# A minibinder for a Cwf19-like protein

The binder covers a broad surface on the Cwf19-like protein C-terminal domain-containing protein from Spirurina: exposed strand edges, a hydrophobic patch between strands and a helix, and the loops around them. The 79-residue design meets this surface with one strand and three helices. All structures and binding changes here come from computation, not measurement.

Target sequence: ASAEERNTSNGGQQYFFDMSEEVEDHVDRGGRRRRKCDDEGPSARQARVQQPCWFCLSNVDVEKYLVVSVGSHCYAAMPKGPLTDGHLMILPIGHIQSLVAAPQEVRDDVQRYKEAFTLMFDKQDKVAVVFERNYKTQHLQIQIVPVPKRCSKALRSSFINAAQLKNIEMVSMGADQEIWDMVNEGSPYFYVELPEVLEWP

Starting binder: MSTRLVMRFSKKDEKQAKKLKRSLAKEAKELLRAIKKSKNGSDDYDNPIVKAIVLAIFLQFFFDDDDDDYYYYYYYYYF

The two are predicted to dock like this:
Amino acid sequence: ASAEERNTSNGGQQYFFDMSEEVEDHVDRGGRRRRKCDDEGPSARQARVQQPCWFCLSNVDVEKYLVVSVGSHCYAAMPKGPLTDGHLMILPIGHIQSLVAAPQEVRDDVQRYKEAFTLMFDKQDKVAVVFERNYKTQHLQIQIVPVPKRCSKALRSSFINAAQLKNIEMVSMGADQEIWDMVNEGSPYFYVELPEVLEWP
Amino acid sequence: MSTRLVMRFSKKDEKQAKKLKRSLAKEAKELLRAIKKSKNGSDDYDNPIVKAIVLAIFLQFFFDDDDDDYYYYYYYYYF
Repeated sequence: ASAEERNTSNGGQQYFFDMSEEVEDHVDRGGRRRRKCDDEGPSARQARVQQPCWFCLSNVDVEKYLVVSVGSHCYAAMPKGPLTDGHLMILPIGHIQSLVAAPQEVRDDVQRYKEAFTLMFDKQDKVAVVFERNYKTQHLQIQIVPVPKRCSKALRSSFINAAQLKNIEMVSMGADQEIWDMVNEGSPYFYVELPEVLEWP
Repeated sequence: MSTRLVMRFSKKDEKQAKKLKRSLAKEAKELLRAIKKSKNGSDDYDNPIVKAIVLAIFLQFFFDDDDDDYYYYYYYYYF
């Protein structure tokens, strides 16, 4: 079934995963990690739960051409398979598992990047969906997906409708709440910021 | 002002995650096919592009950094 779904509009099939340039060789699904772990034996994949991860900036195998900015505690990078033009990720430089697990200086740097990119997209007549997936992840990834401002109403309604149709219960957060007020450290969660519905001509 | 939402993920949601990933991937694939035909069809409400983006976001919630599903999703979504 997967071989029949070659209808990407970009044509850039390696850009979605933020992986090494050789992923489509299909040498093994661990090809990206194998290049980093070539000196390890066959069972090293299962033993690498605690090893340096693909998203740690100190990892020499990180694809530097995707990195667009390095800050004090976080960096910004493009994913290999962007959902829209301008799709970016914010990642801590250090190995931090989630925003809930992050020290305050990392949380502040994430916020600084979010604000900067929001302003950048606003000048391009875009708004953004911001999300963190914290389910079977080893390294915090804040994703920012810009869309044209004219899509903001459709984006919000489509998101809420899809969640309902798939029985995904998303809990609204009050203005004074943060993620760490609503979940325990170590517990998986999905976090989303939907943009304002803007009144445009 | 932005709307902030969180889903707390329980053990029972893990049992359903495989089915949900499959359902989301199938629907996203169908919408991507429709986008290819549309080329210029964005509007404020039933925009297939926006719907496909939303489904892709929900699908990404269930990725595993180190699982074969990551590679399977790549082929399923883009091939």

Each mutant is built on the current lead, initially the starting binder, and its mutations carry forward only if it becomes the new lead. Mutated positions always belong to the binder.

Mutant 1. The mutations are serine in place of Val54, proline in place of Asp68, phenylalanine in place of Tyr74 and glutamine in place of Phe79. The predicted hold is neither tighter nor looser. Ser54 keeps valine's contacts with target Ser158 and Phe159 and adds a hydrogen bond to Ser158. Pro68 and Phe74 find new contacts, but binder Asp65 loses a backbone hydrogen bond, so gains and losses may cancel.

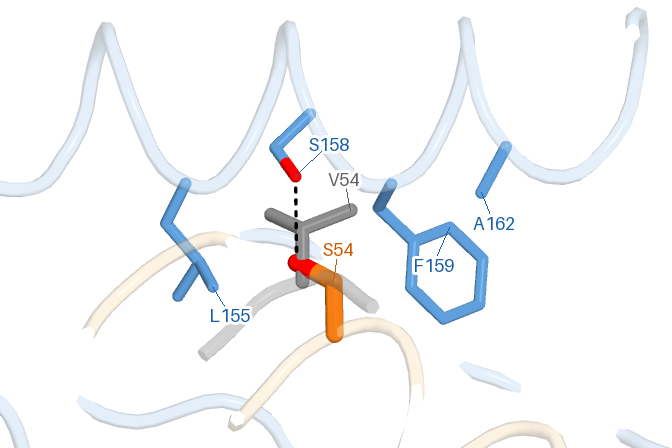
Serine (orange) in place of Val54 (gray), with target Leu155, Ser158, Phe159 and Ala162 in blue. Here and below, any dashes link polar atoms that lie close in one sampled model; some don't hold up in repeat predictions, and the text doesn't count them.

Mutant 2. Tryptophan in place of Phe58, with glycine in place of Asp65, is predicted to preserve affinity. The larger ring stays in the hydrophobic patch, trading target Ala162 for Met170. Glycine gives up aspartate's hydrogen bonds and its salt bridge to target Arg133, which are either dispensable or compensated.

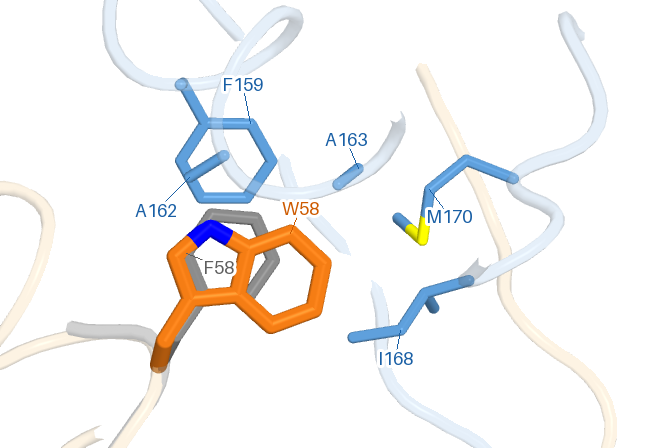
Tryptophan in place of Phe58, with target Phe159, Ala163, Ile168 and Met170.

Mutant 3. Tyrosine in place of Met7, with leucine in place of Tyr78, is expected to come out ahead of the current lead. Tyr7 keeps methionine's contacts with target Ile168 and Met170 and its backbone bond to Phe190, and now also rests against that aromatic residue. Leu78 reaches target Leu83, where tyrosine only grazed Gly81. Either hydrophobic gain could be responsible, and both mutations carry forward.

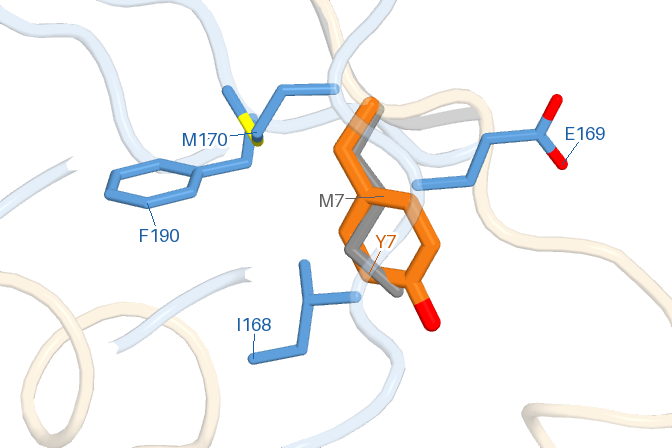
Tyrosine in place of Met7, with target Ile168, Met170 and Phe190.

Mutant 4. For alanine in place of Phe61 and lysine in place of Phe63, predicted binding is up. Phe61 lay against target Arg133, Tyr135, Tyr189 and Phe190, while alanine keeps only Phe190. Lys63 retains a backbone bond to target Arg133 and leans against it despite their like charges. Removing bulk may let the binder settle better, though neither mutation is tested alone. Both join the lead.

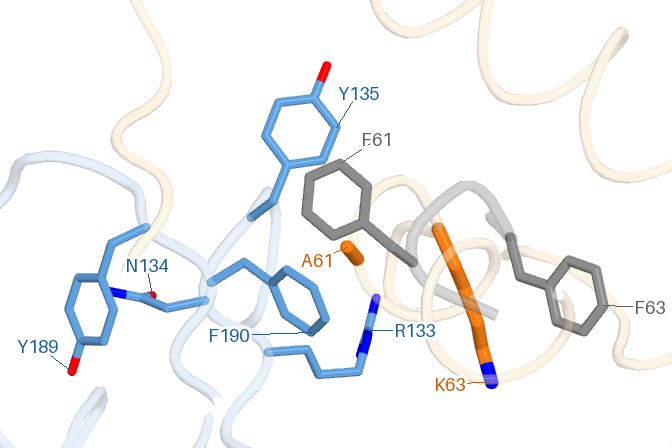
Alanine in place of Phe61 and lysine in place of Phe63, with target Arg133, Tyr135 and Phe190.

Mutant 5. The mutant with phenylalanine in place of both Leu24 and Ile53 shows unchanged computed binding. Phe24 adds target Ile168 to its Lys166 contact. Phe53 spreads beyond target Thr84 to Leu83, Val129, Val145, Val147 and Leu155. Binder Ala56 and Gln60 lose contacts, perhaps offsetting the extra packing.

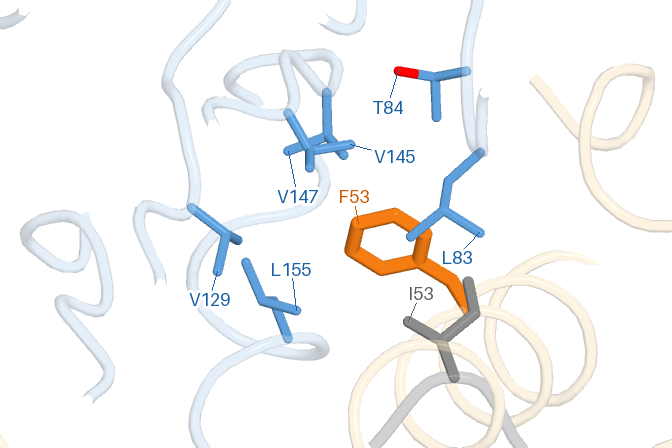
Phenylalanine in place of Ile53, with target Thr84, Val129, Val145 and Val147.

Mutant 6. With tyrosine in place of Arg4 and aspartate in place of Leu5, modelled binding weakens sharply. Arginine's salt bridge to target Glu178 disappears, as do backbone bonds to target Met173 and Val192. Leucine sat among target Phe159, Met170 and Leu194, an oily setting that probably disfavors a charged aspartate.

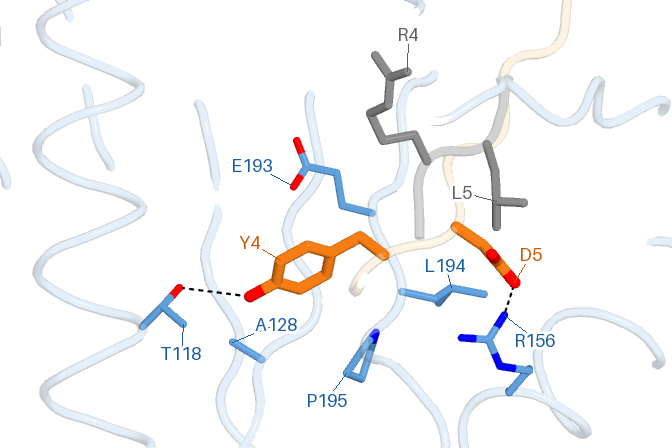
Tyrosine in place of Arg4 and aspartate in place of Leu5, with target Arg156, Glu193 and Leu194 and the old binder overlaid on the new pose.

Mutant 7. Leucine in place of Phe62 and asparagine in place of Asp65 leave the predicted hold neither tighter nor looser. Leu62 lets go of target Ile168, and the uncharged Asn65 loses the salt bridge to target Arg133, only brushing Lys136. As in mutant 2, this loop's polar contacts seem to contribute little.

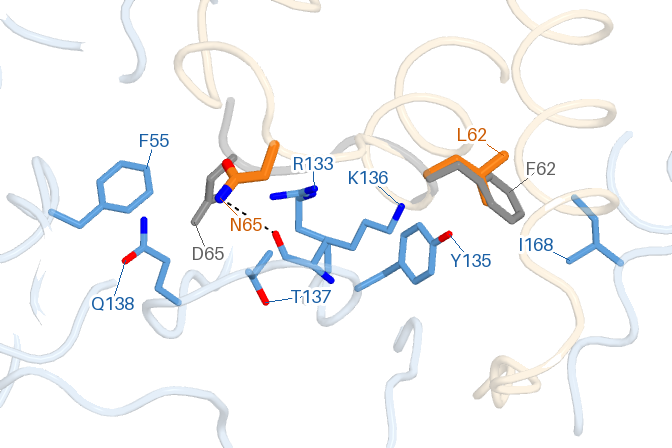
Asparagine in place of Asp65 and leucine in place of Phe62, with target Arg133, Lys136 and Ile168.

Mutant 8. Valine in place of Ser2, proline in place of Leu5, glycine in place of Leu20 and threonine in place of Gln60 are predicted to lower affinity greatly. No reliable bound structure emerges. Proline lacks the backbone NH used in strand pairing, so it may break the link to target Val192, while glycine could destabilize the binder's first helix.

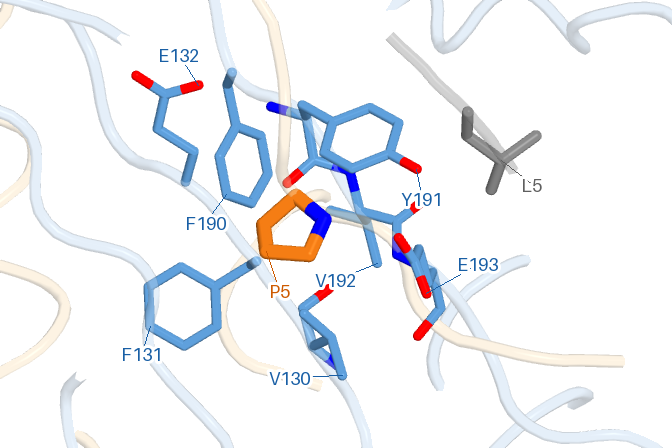
Proline in place of Leu5, overlaid on the earlier pose with target Phe190, Tyr191 and Val192.

Mutant 9. Phenylalanine in place of Tyr70, with isoleucine in place of Tyr75, is expected to come out level with the current lead. Position 70 has no lasting target contact before or after, and Ile75 only skims target Leu83, where tyrosine rested. Neither tyrosine appears essential.

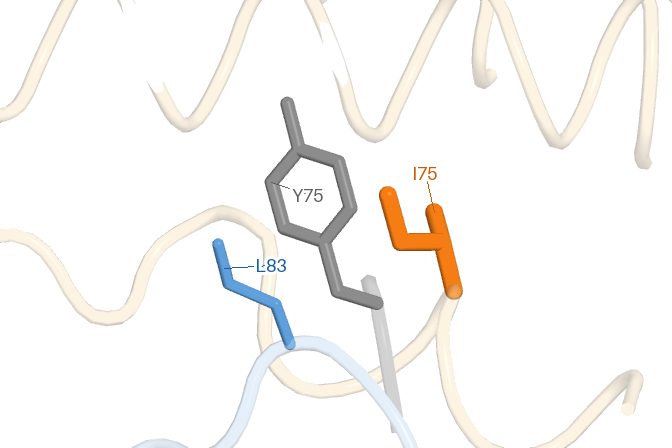
Isoleucine in place of Tyr75, with target Leu83 and the old binder overlaid on the new pose.

Mutant 10. For tyrosine in place of Phe9 and proline in place of Asp68, predicted binding is flat. The ring keeps target Tyr135, Pro188 and Tyr189 and adds Phe190, though the backbone bond to Pro188 goes. Either aromatic seems to suit this site. Position 68 remains without a stable contact.

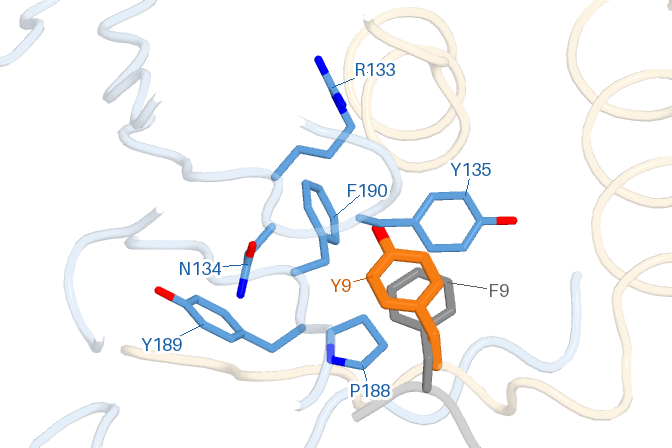
Tyrosine in place of Phe9, with target Tyr135, Pro188, Tyr189 and Phe190.

Mutant 11. The mutant with alanine in place of Glu14, leucine in place of Val54, valine in place of Ile57 and isoleucine in place of Tyr73 shows much poorer computed binding. Ala14 loses the salt bridge to target Lys136, and the shorter Val57 keeps target Phe131 but drops Val129 and Phe190. Leu54 adds target Leu155, and position 73 had little contact to lose. The lost charge pair and thinner packing are plausible causes, but cannot be separated.

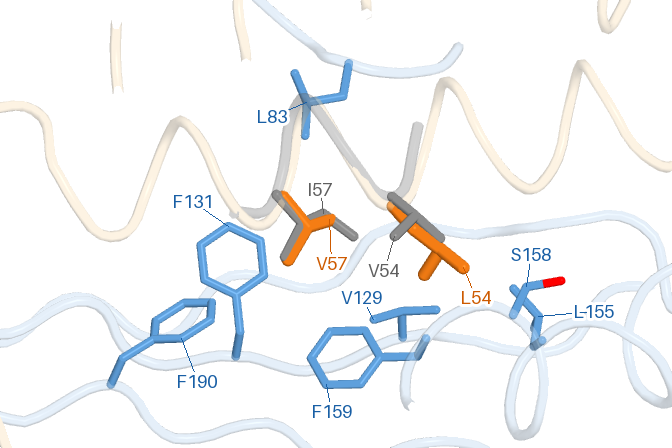
Valine in place of Ile57 and leucine in place of Val54, with target Val129, Phe131, Leu155 and Phe190.

Mutant 12. With threonine in place of Leu20 and valine in place of Leu24, modelled binding weakens. Both leucines lay against target Lys166. Val24 still does, while Thr20 moves to target Ile168. These shorter, beta-branched residues may cover the surface less well and suit a helix less.

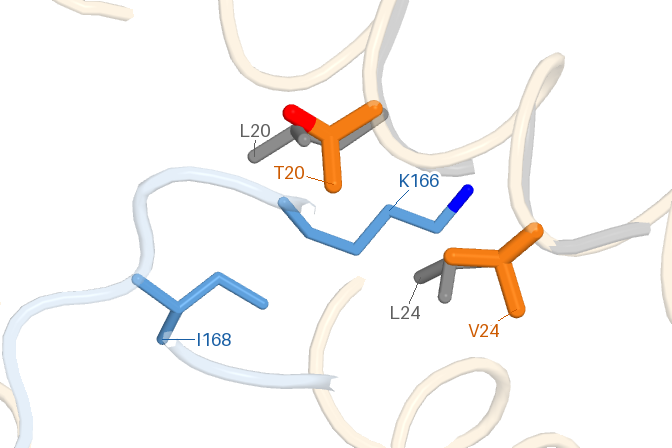
Threonine in place of Leu20 and valine in place of Leu24, with target Lys166 and Ile168.

Mutant 13. The mutations are phenylalanine in place of Leu24, lysine in place of Glu30, asparagine in place of Asp46 and leucine in place of Lys51. The predicted hold is tighter. Phe24 again adds target Ile168, though it brought no net gain in mutant 5. Asn46 loses a salt bridge to target Arg150, and positions 30 and 51 hardly engage the target. The pose shifts, but the contacts do not clearly explain the improvement. All four mutations carry forward.

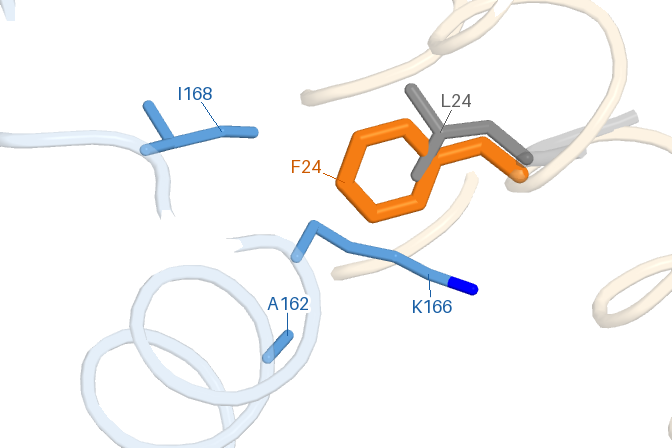
Phenylalanine in place of Leu24, with target Lys166 and Ile168 and the old binder overlaid on the new pose.

Mutant 14. Proline in place of Val6, with serine in place of Tyr45, is predicted to lower affinity greatly. The binder can no longer be placed with confidence. Val6 paired its backbone with target Val171, which proline probably disrupts, and serine removes a ring that covered target Pro148 and Cys151.

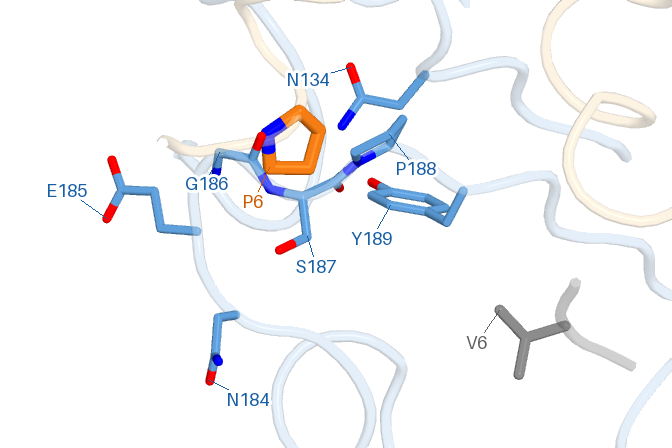
Proline in place of Val6, overlaid on the earlier pose with target Ser187, Pro188 and Tyr189.

Mutant 15. With alanine in place of Thr3, methionine in place of Arg4, glutamine in place of Leu5 and lysine in place of Ala61, the design is expected to fall far behind the current lead. Its pose is too uncertain to read. The side chains that bonded to target Arg156 and Glu178 are gone, a polar group replaces the oily leucine, and lysine may crowd target Phe190. Any of these could contribute.

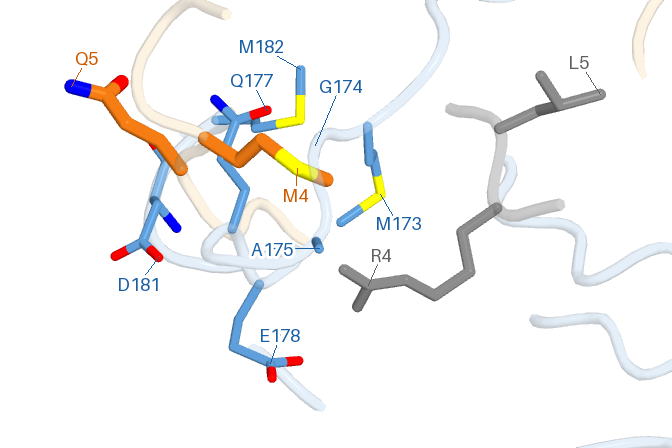
Methionine in place of Arg4 and glutamine in place of Leu5, overlaid on the earlier pose with target Met173 and Glu178.

Mutant 16. The mutant with methionine in place of Leu5 and lysine in place of Arg22 shows unchanged computed binding. Methionine keeps target Phe159, Met170 and Leu194 and the backbone bond to Val192, suggesting that hydrophobic character matters more here than exact shape. Position 22 stays off the interface.

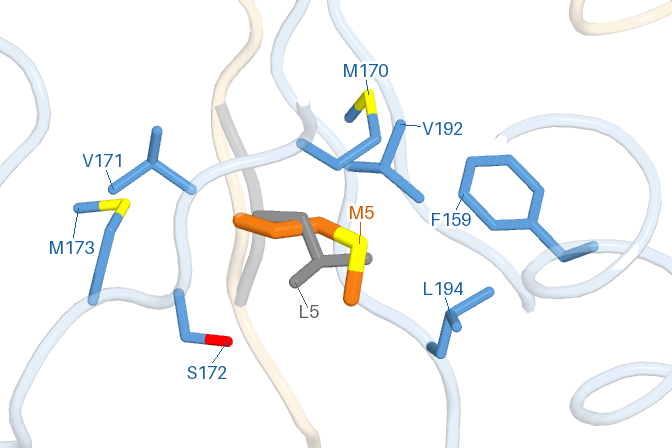
Methionine in place of Leu5, with target Phe159, Met170, Val192 and Leu194.

Mutant 17. With proline in place of Leu32 and glycine in place of Ala61, modelled binding weakens. Pro32 loses leucine's contact with target Phe17, and Gly61 only grazes target Phe190, where alanine nestled. Both new residues tend to destabilize helices, which may also explain why binder Lys63 and Asp65 lose backbone bonds to the target.

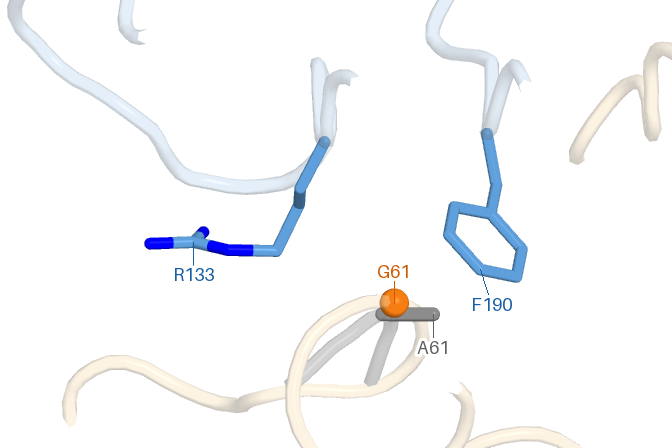
Glycine in place of Ala61, with target Arg133 and Phe190.

The best design overall is mutant 13, which also carries the mutations of mutants 3 and 4. It is predicted to bind far better than the start, with a confidently modelled interface.

Final binder: MSTRLVYRFSKKDEKQAKKLKRSFAKEAKKLLRAIKKSKNGSDDYNNPIVLAIVLAIFLQAFKDDDDDDYYYYYYYYLF

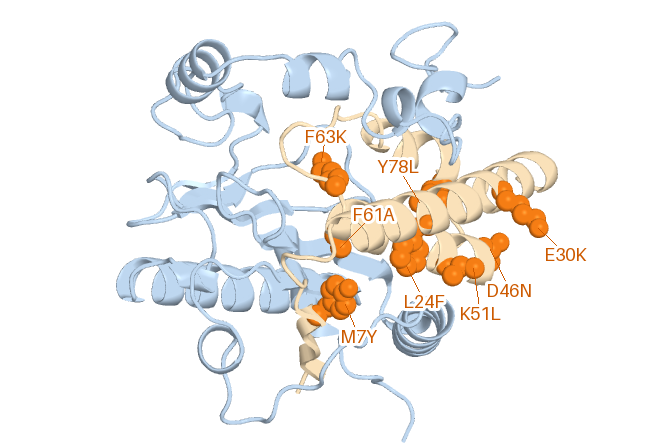
The final complex, with the target pale blue, the binder pale orange and side chains that differ from the start as orange spheres.

The predictions favor, above all, an intact binder strand at positions 3 to 7, paired with the target's backbone. They favor arginine at 4 facing target Glu178, leucine or methionine at 5, valine at 6, and aromatic rings at 7 and in the loop at 9. On the helices, they favor sizeable hydrophobic residues at 20, 24, 57 and 58, glutamate at 14 near target Lys136, and a small alanine at 61. Binder Asp65 and the tested tail positions look more forgiving.

The changes to avoid are proline in the strand, proline or glycine in the first two helices, polar residues at 5, and smaller side chains at 20, 24 or 57. Because every mutant combines mutations, each of these preferences remains an inference.